Student: The target is a DUF38 domain-containing protein from Caenorhabditis: MQLESTKDWDLYLDRCPDLGVGFARKFMDIDVNIRSSLNFGSVSNETIDDFIERMGDLKIFDRTDALVRFETNNPEKHMIMKKFERRQYSREHRFVMVVVSADIEASQYDNYLFG

The starting design is a 94-residue minibinder: QHHHLYIPPEHQDFLQHLLNIVKAEEGKDKAPSFFPLLLLFAKDPEKEFKKDLKFLEKIAIKYYKKKGKDIKKFKKEFKEFSKDMIKAIREFLQ

Computed backbone of the complex, before any changes:
Amino acid sequence: MQLESTKDWDLYLDRCPDLGVGFARKFMDIDVNIRSSLNFGSVSNETIDDFIERMGDLKIFDRTDALVRFETNNPEKHMIMKKFERRQYSREHRFVMVVVSADIEASQYDNYLFG
Amino acid sequence: QHHHLYIPPEHQDFLQHLLNIVKAEEGKDKAPSFFPLLLLFAKDPEKEFKKDLKFLEKIAIKYYKKKGKDIKKFKKEFKEFSKDMIKAIREFLQ
């Protein structure tokens, strides 16, 4: 078995949200490996709901105030996204998206989000 | 591996402006499709990105001609923007 490496993409695109949505859409389409992640800066006051609205027709599987889980084009893979608030040593908020198995339980989310 | 994409704020503003023009001229659905896979999984992501930049320029020039705007100034600005964006994409792909 050959294990493909995961990728950790860090995007600084807070003034161009359409590009961020474009990267997220392509990430869903290309069937990347489990634990692959997409990280991008958040414009002030942008919420999970604002991101969901810009993405369009997402098939949402789980949703809270701070997290959303939705289907990718591969039925065996989902994506979870969490907004991380600005840390005291950073000037920006981050959205973190991680590809997970469609079979994970909610108790496993932190294992994927915090690595 | 970590892949980091940094685009200066003024280029982000310019790119968003260009994407807004595309949405107005070609429709909302066309703007996302102009950013093909910039990911390591694309066979030649820099080539695809250059094609997208050419298309953005074409649509923006058409729009600027309709509005009577300065095409020469736009081409100069777009040339600098394009050069910096290609550099950023190359660094992202390393």
């Amino acid at each position: 078995m050959q294990l493909e490496s995961t990728k950790d993409w860090d995007l600084y695109l807070d003034r161009c949200p359409d590009l961020g949505v474009g990267f997220a859409r392509k990430f869903m389409d290309i069937d990347v490996n489990i634990r692959s992640s997409l990280n991008f800066g958040s414009v002030s006051n942008e919420t999970i709901d604002d991101f969901i609205e810009r993405m369009g027709d997402l098939k949402i599987f789980d949703r809270t105030d701070a997290l959303v889980r939705f289907e990718t084009n591969n039925p065996e893979k989902h994506m979870i996204m969490k907004k991380f608030e600005r840390r005291q040593y950073s000037r920006e908020h981050r959205f973190v998206m991680v590809v997970v198995s469609a079979d994970i339980e909610a108790s496993q989310y932190d294992n994927y989000l915090f690595g | 591996q970590h892949h980091h994409l940094y685009i200066p704020p003024e280029h982000q503003d310019f790119l968003q402006h260009l994407l807004n023009i595309v949405k107005a001229e070609e429709g909302k659905d066309k703007a996302p499709s102009f950013f093909p896979l910039l990911l390591l999984f694309a066979k030649d992501p820099e080539k695809e990105f250059k094609k997208d930049l050419k298309f953005l320029e074409k649509i923006a020039i058409k729009y600027y001609k309709k509005k009577g705007k300065d095409i020469k100034k736009f081409k100069k600005e777009f040339k600098e923007f394009s050069k910096d964006m290609i550099k950023a994409i190359r660094e992202f792909l390393q």

How does it sit?

Tutor: All structures and outcomes here are predictions, and real binding may differ. The binder's opening strand pairs with the target's strand from D8 to Y12. Its first helix follows the target's L13 to L19, forming salt bridges with R15 and D18. Farther along, the binder's F35, L38, L39, F41 and F92 cover a hydrophobic patch made of the target's W9, L19, F23, F27 and I30. This design is our first reference.

Student: What does I7K+N20L+L39A do?

Tutor: It is a far poorer predicted binder, with no reliable placement. Originally, I7 meets the target's L13, N20 grazes its D18, and L39 lies against its W9, F23 and F27. Adding charge at one hydrophobic contact and shrinking another could both hurt.

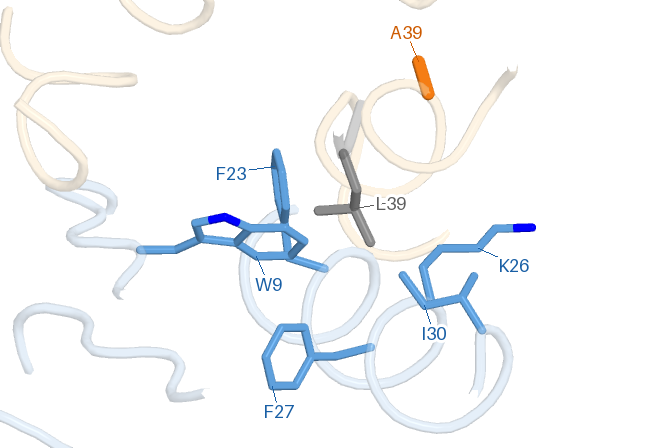
L39A on the earlier pose near the target's W9, F23 and F27, with the old side chain gray, the new orange and target residues blue. Throughout, dashed lines are the polar contacts of just the one model drawn; only those that persist from model to model count as bonds in the text.

Student: And L38Y+F41I+F92Y?

Tutor: The modelled interaction gets weaker, and the pose is uncertain. L38, F41 and F92 originally touch the target's F23, I30 and W9, respectively. Tyrosine hydroxyls may suit that greasy surface poorly.

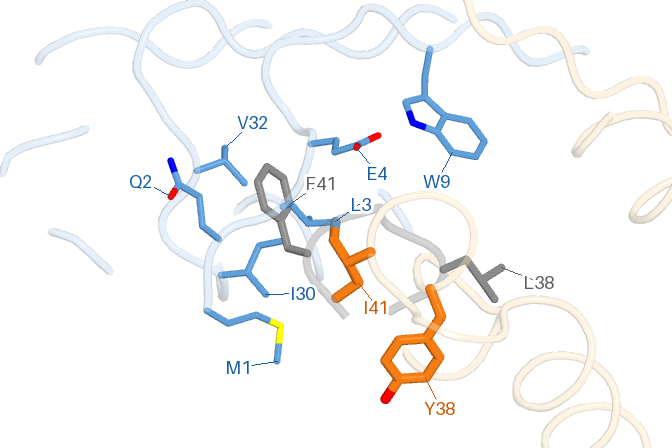
F41I and L38Y, with target residues including W9, I30 and V32.

Student: What about D13E+F41Y?

Tutor: That is predicted to be neutral. The longer E13 preserves the salt bridge to the target's R15, while the ring at binder position 41 trades the target's I30 for K26. The reference stays.

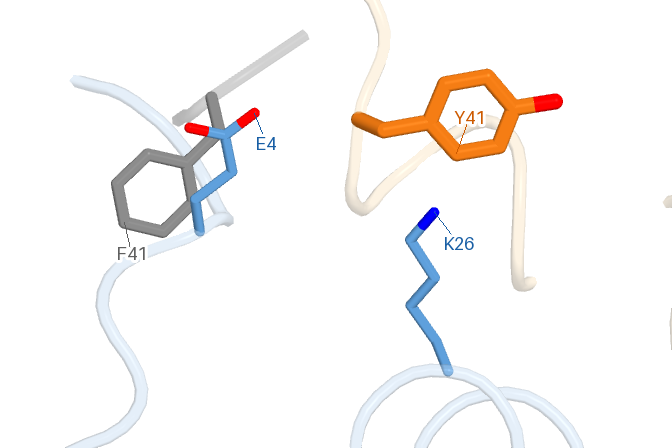
F41Y near the target's E4 and K26, with the old binder laid onto the new pose.

Student: How does L39F+F92M fare?

Tutor: Predicted affinity is essentially unchanged, so neither edit is kept. F39 loses leucine's aromatic partners, and M92 only brushes the target's W9. However, the binder's L37 and L40 now reach the target's F23, which may compensate.

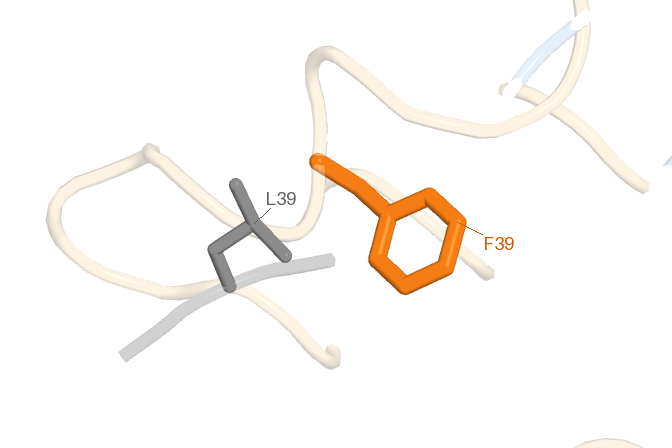
L39F, with the old binder laid onto the new pose and no target residue close enough to draw.

Student: And N20F+F92Y?

Tutor: This variant is expected to reduce affinity, and its placement is unreliable. It puts a large ring where N20 skims the target's acidic D18, and adds a hydroxyl to the ring beside its W9. Both F92Y variants fall behind, though neither isolates that edit.

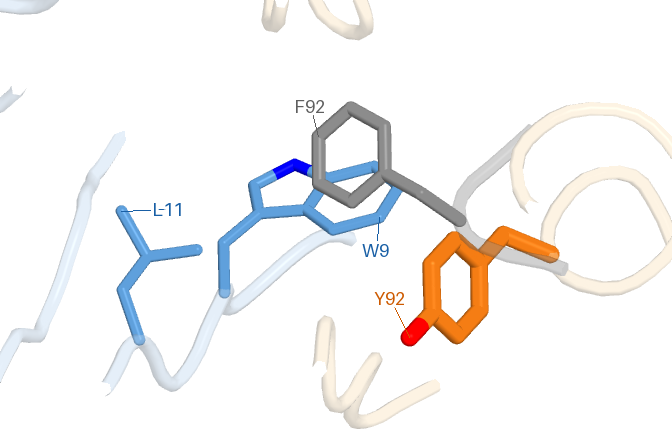
F92Y beside the target's W9 and L11.

Student: What happens with L15I+L39W?

Tutor: It is a poorer predicted binder, again without a dependable pose. L15, in the first helix, rests against the target's C16 and L19. Isoleucine's branching may fit there less well, or tryptophan may be too bulky for L39's site.

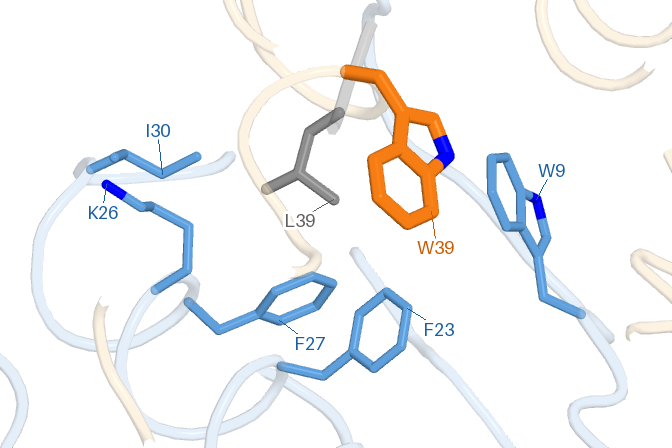
L39W among the target's W9, F23, K26, F27 and I30.

Student: And L37D+I71V?

Tutor: The modelled interaction gets stronger, making this the reference. Binder position 37, in the third helix, only grazes the target's K26 before and after, while position 71 makes no lasting target contact. An acid near lysine is plausibly helpful, but the contacts, including a new one between the binder's Q16 and the target's P17, hardly explain the gain.

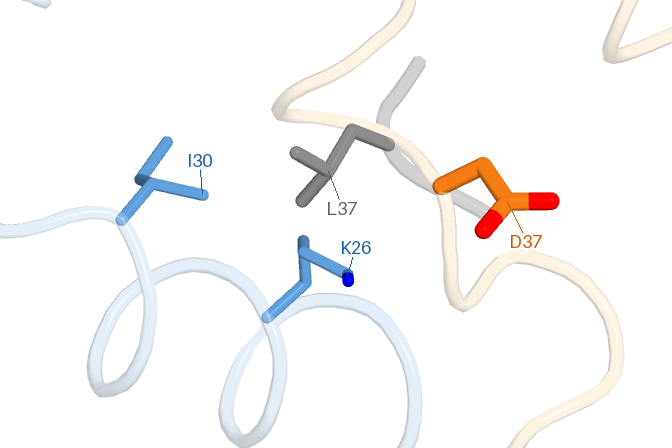
L37D near the target's K26 and I30.

Student: What does H4L+Q16L do?

Tutor: It is predicted to be deleterious. L4 adds the target's Y12 to its contact with D10, but L16 cannot make glutamine's hydrogen bonds to the target's D18. The binder's K23 also loses its salt bridge there, so the cost probably lies around that aspartate.

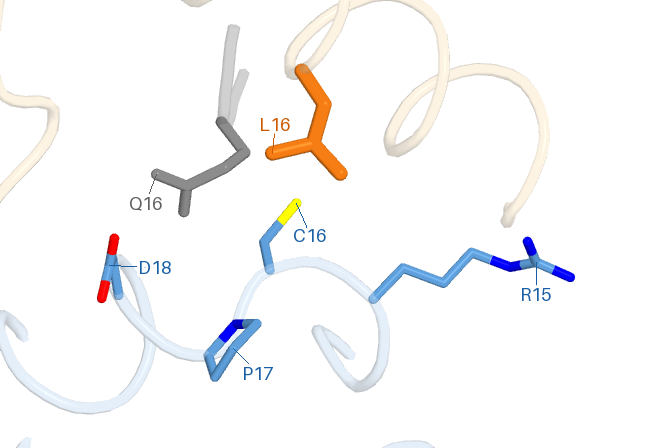
Q16L beside the target's R15, C16, P17 and D18.

Student: How about Y6L+P36I?

Tutor: Expected affinity falls. L6 still meets the target's Y12, and I36 extends proline's contact with the target's K26 to L19, G22 and F23. Yet the binder's Q16, L19 and P32 each lose a contact. The bulkier residue may displace its neighbours, or the strand may miss its aromatic ring.

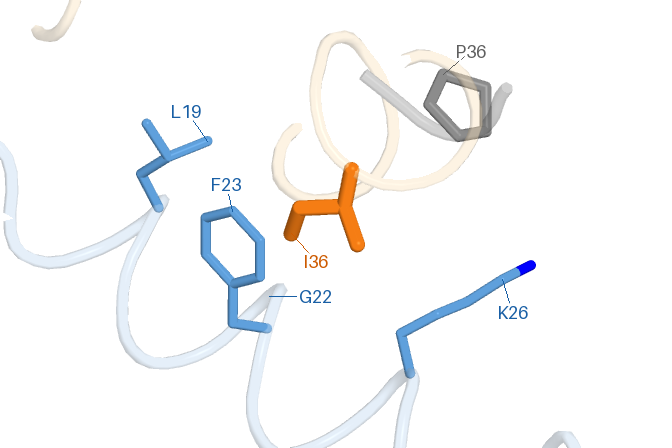
P36I near the target's L19, G22, F23 and K26, with the old binder laid onto the new pose.

Student: And H4T+D29E?

Tutor: This is a far better predicted binder and becomes the reference. T4 touches the target's D10 and Y12, where histidine reached only D10, and threonine generally suits strands. In the second helix, E29 forms a salt bridge with the target's R25 that the shorter aspartate lacked. Either edit could drive the gain, which comes despite Q16 losing some contact with the target's D18.

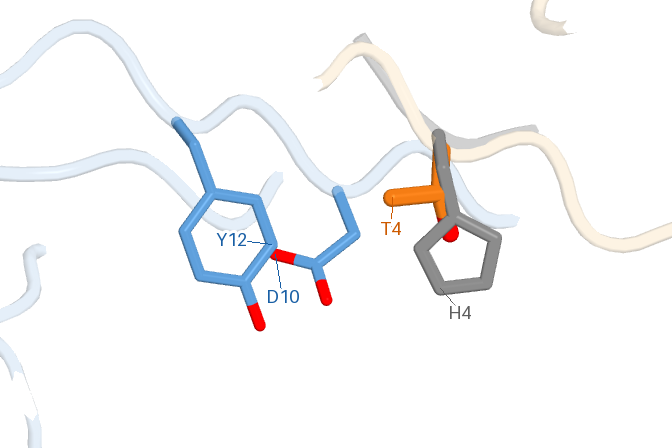
H4T beside the target's D10 and Y12.

Student: What about L5F+P9E?

Tutor: The modelled interaction weakens. F5 preserves the strand pairing but trades the target's L11 for L13 and F23. E9 still touches the target's R15, yet brings negative charge near its D14. That repulsion may contribute, as may the loss of E29's salt bridge.

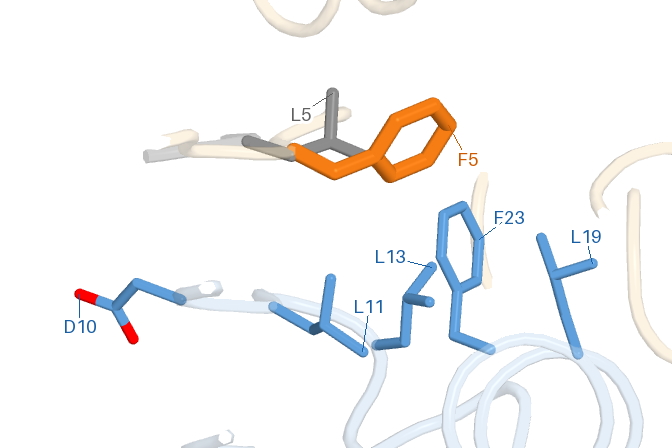
L5F among the target's D10, L11, L13, L19 and F23.

Student: And I7F+D37Q?

Tutor: That is expected to reduce affinity sharply. I7 only skims the target's Y12 in this reference, whereas F7 reaches its L13 and L19. But D37 by now forms a salt bridge with the target's K26, which uncharged glutamine gives up, and E29's bridge disappears too. The added hydrophobic contact apparently cannot compensate.

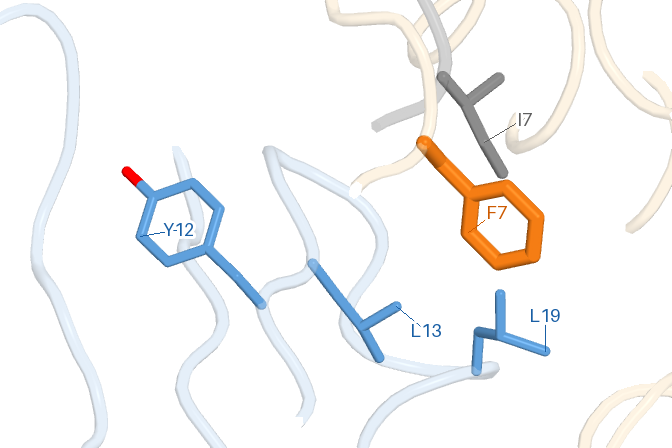
I7F near the target's Y12, L13 and L19.

Student: How does P32S+K69L fare?

Tutor: It is a much poorer predicted binder. P32, in the second helix, lightly touches the target's D18, V21, G22 and R25; serine retains only D18 and G22. Position 69 has no lasting target contact either way. Nearby, the binder's E29 and A31 lose their contacts, suggesting that proline's rigidity helps position this segment.

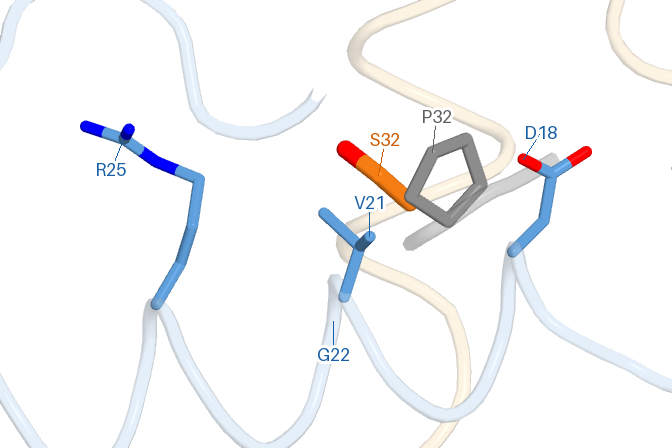
P32S near the target's D18, V21, G22 and R25.

Student: And K23N+L39P?

Tutor: The modelled interaction gets far weaker. N23 cannot keep lysine's salt bridge to the target's D18. P39 abandons leucine's contacts with the target's W9, F23, K26 and F27, and proline may also distort the third helix.

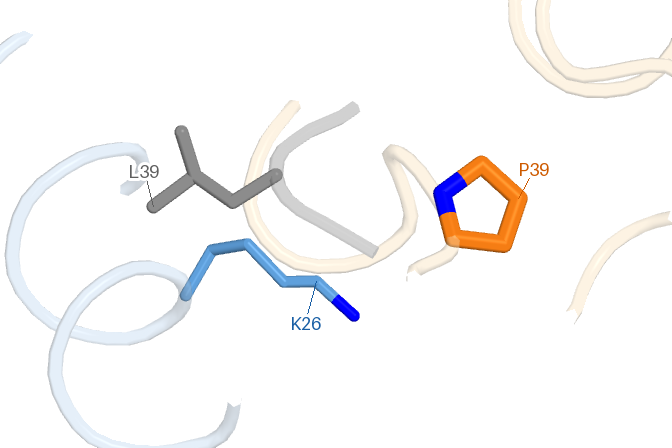
L39P near the target's K26, with the old binder laid onto the new pose.

Student: What does Q1S+P36A+D84E do?

Tutor: It is expected to enhance affinity and becomes the reference. S1 keeps the backbone hydrogen bonds to the target's T6 and D8. A36 touches its K26 but no longer G22, and position 84 stays off the interface. The binder's L5 and I7 gain the target's L13, and F35 gains its L19. The fit may be snugger, though no single edit can take credit.

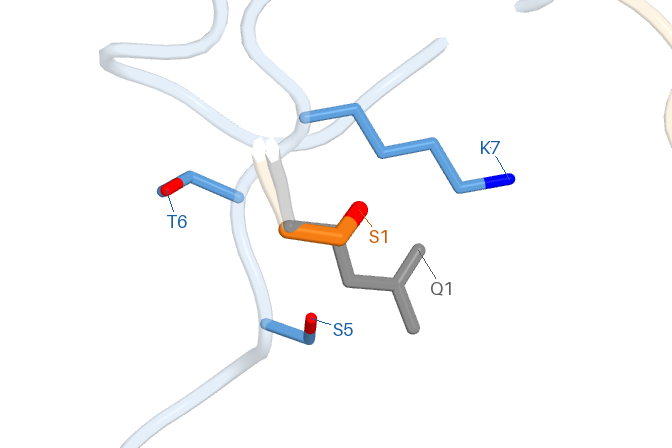
Q1S beside the target's S5, T6 and K7.

Student: What about P32S+S33N+E91K?

Tutor: Predicted affinity drops steeply. Positions 33 and 91 make no lasting target contact before or after. S32 loses proline's slight touch on the target's R25, while the binder's A31 leaves the target's D18 and L15 leaves its L19. A shift in the second helix could be responsible.

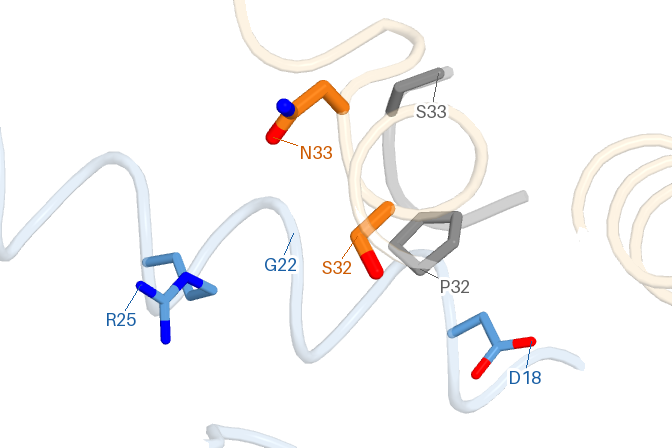
P32S and S33N near the target's D18, G22 and R25.

Student: And H11E+P32S+S33N?

Tutor: This is also predicted to be strongly deleterious. Positions 11 and 33 remain off the interface, and S32 brushes the target's V21 in place of R25. These small contact changes explain little. Every P32S variant falls far behind, which implicates the lost proline, although that edit never appears alone.

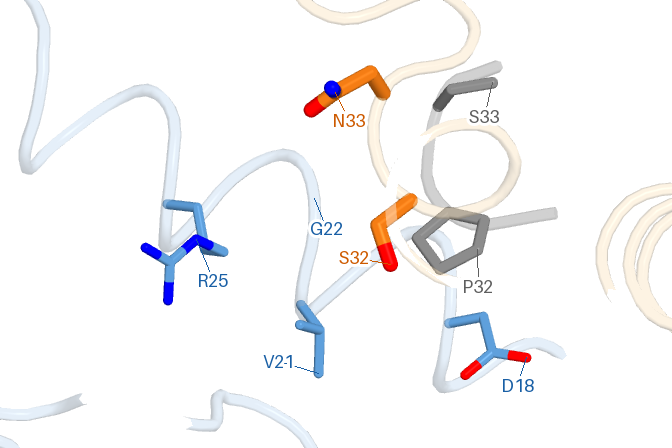
P32S and S33N near the target's D18, V21, G22 and R25.

Student: How about A24E+F74L?

Tutor: The modelled interaction stays about the same. Neither position, in the first and fifth helices, holds a target contact before or after. The binder's L5 slips off the target's L13 at no evident cost, and the reference stands.

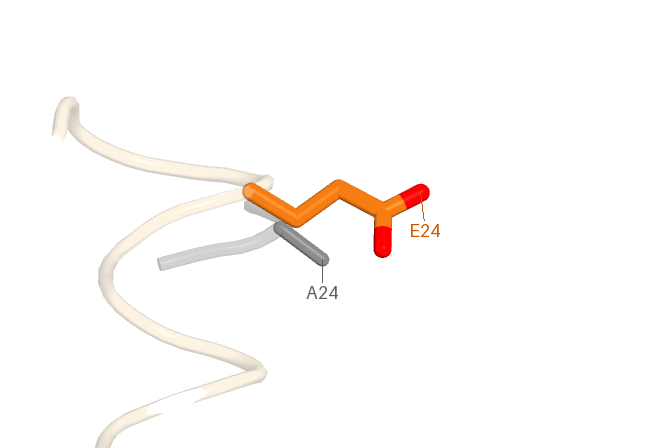
A24E, with no target residue close enough to draw.

Student: Which design is best overall?

Tutor: The one carrying Q1S+H4T+D29E+P36A+L37D+I71V+D84E, a far better predicted binder than the start, with a confidently modelled interface: SHHTLYIPPEHQDFLQHLLNIVKAEEGKEKAPSFFADLLLFAKDPEKEFKKDLKFLEKIAIKYYKKKGKDVKKFKKEFKEFSKEMIKAIREFLQ

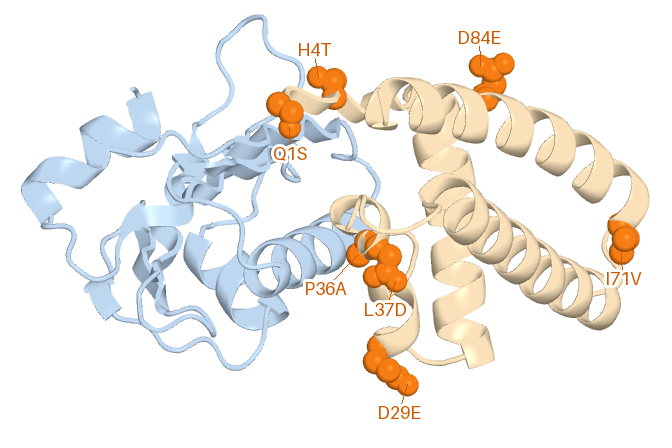
The final complex, with the target pale blue, the binder pale orange and side chains that differ from the start as orange spheres.

Student: So what does this target want from a binder?

Tutor: The predictions favor an opening strand that pairs with the target's T6 to Y12, with T4 against its D10 and Y12, and the aliphatic L5 and I7 beside its L13. In the first helix, they favor Q12 hydrogen bonding to the target's backbone, an acid at 13 facing its R15, and Q16 and K23 engaging its D18. The target's W9, L19, F23 and F27 suit hydrophobic partners, here the binder's L15, F35, L39, F41 and F92.

Acids facing the target's basic helix residues also look favorable: D37 pairs with K26, and E29 can reach R25, although that bridge is not evident in the final model. The best design keeps proline at 32 and has a small alanine at 36.

The predictions caution against P32S, F92Y, a charged or bulky residue at 7, alanine, tryptophan or proline at 39, an acid near the target's D14, and giving up polar partners of its D18 or K26. Since the edits always come in combination, each of these preferences is an inference.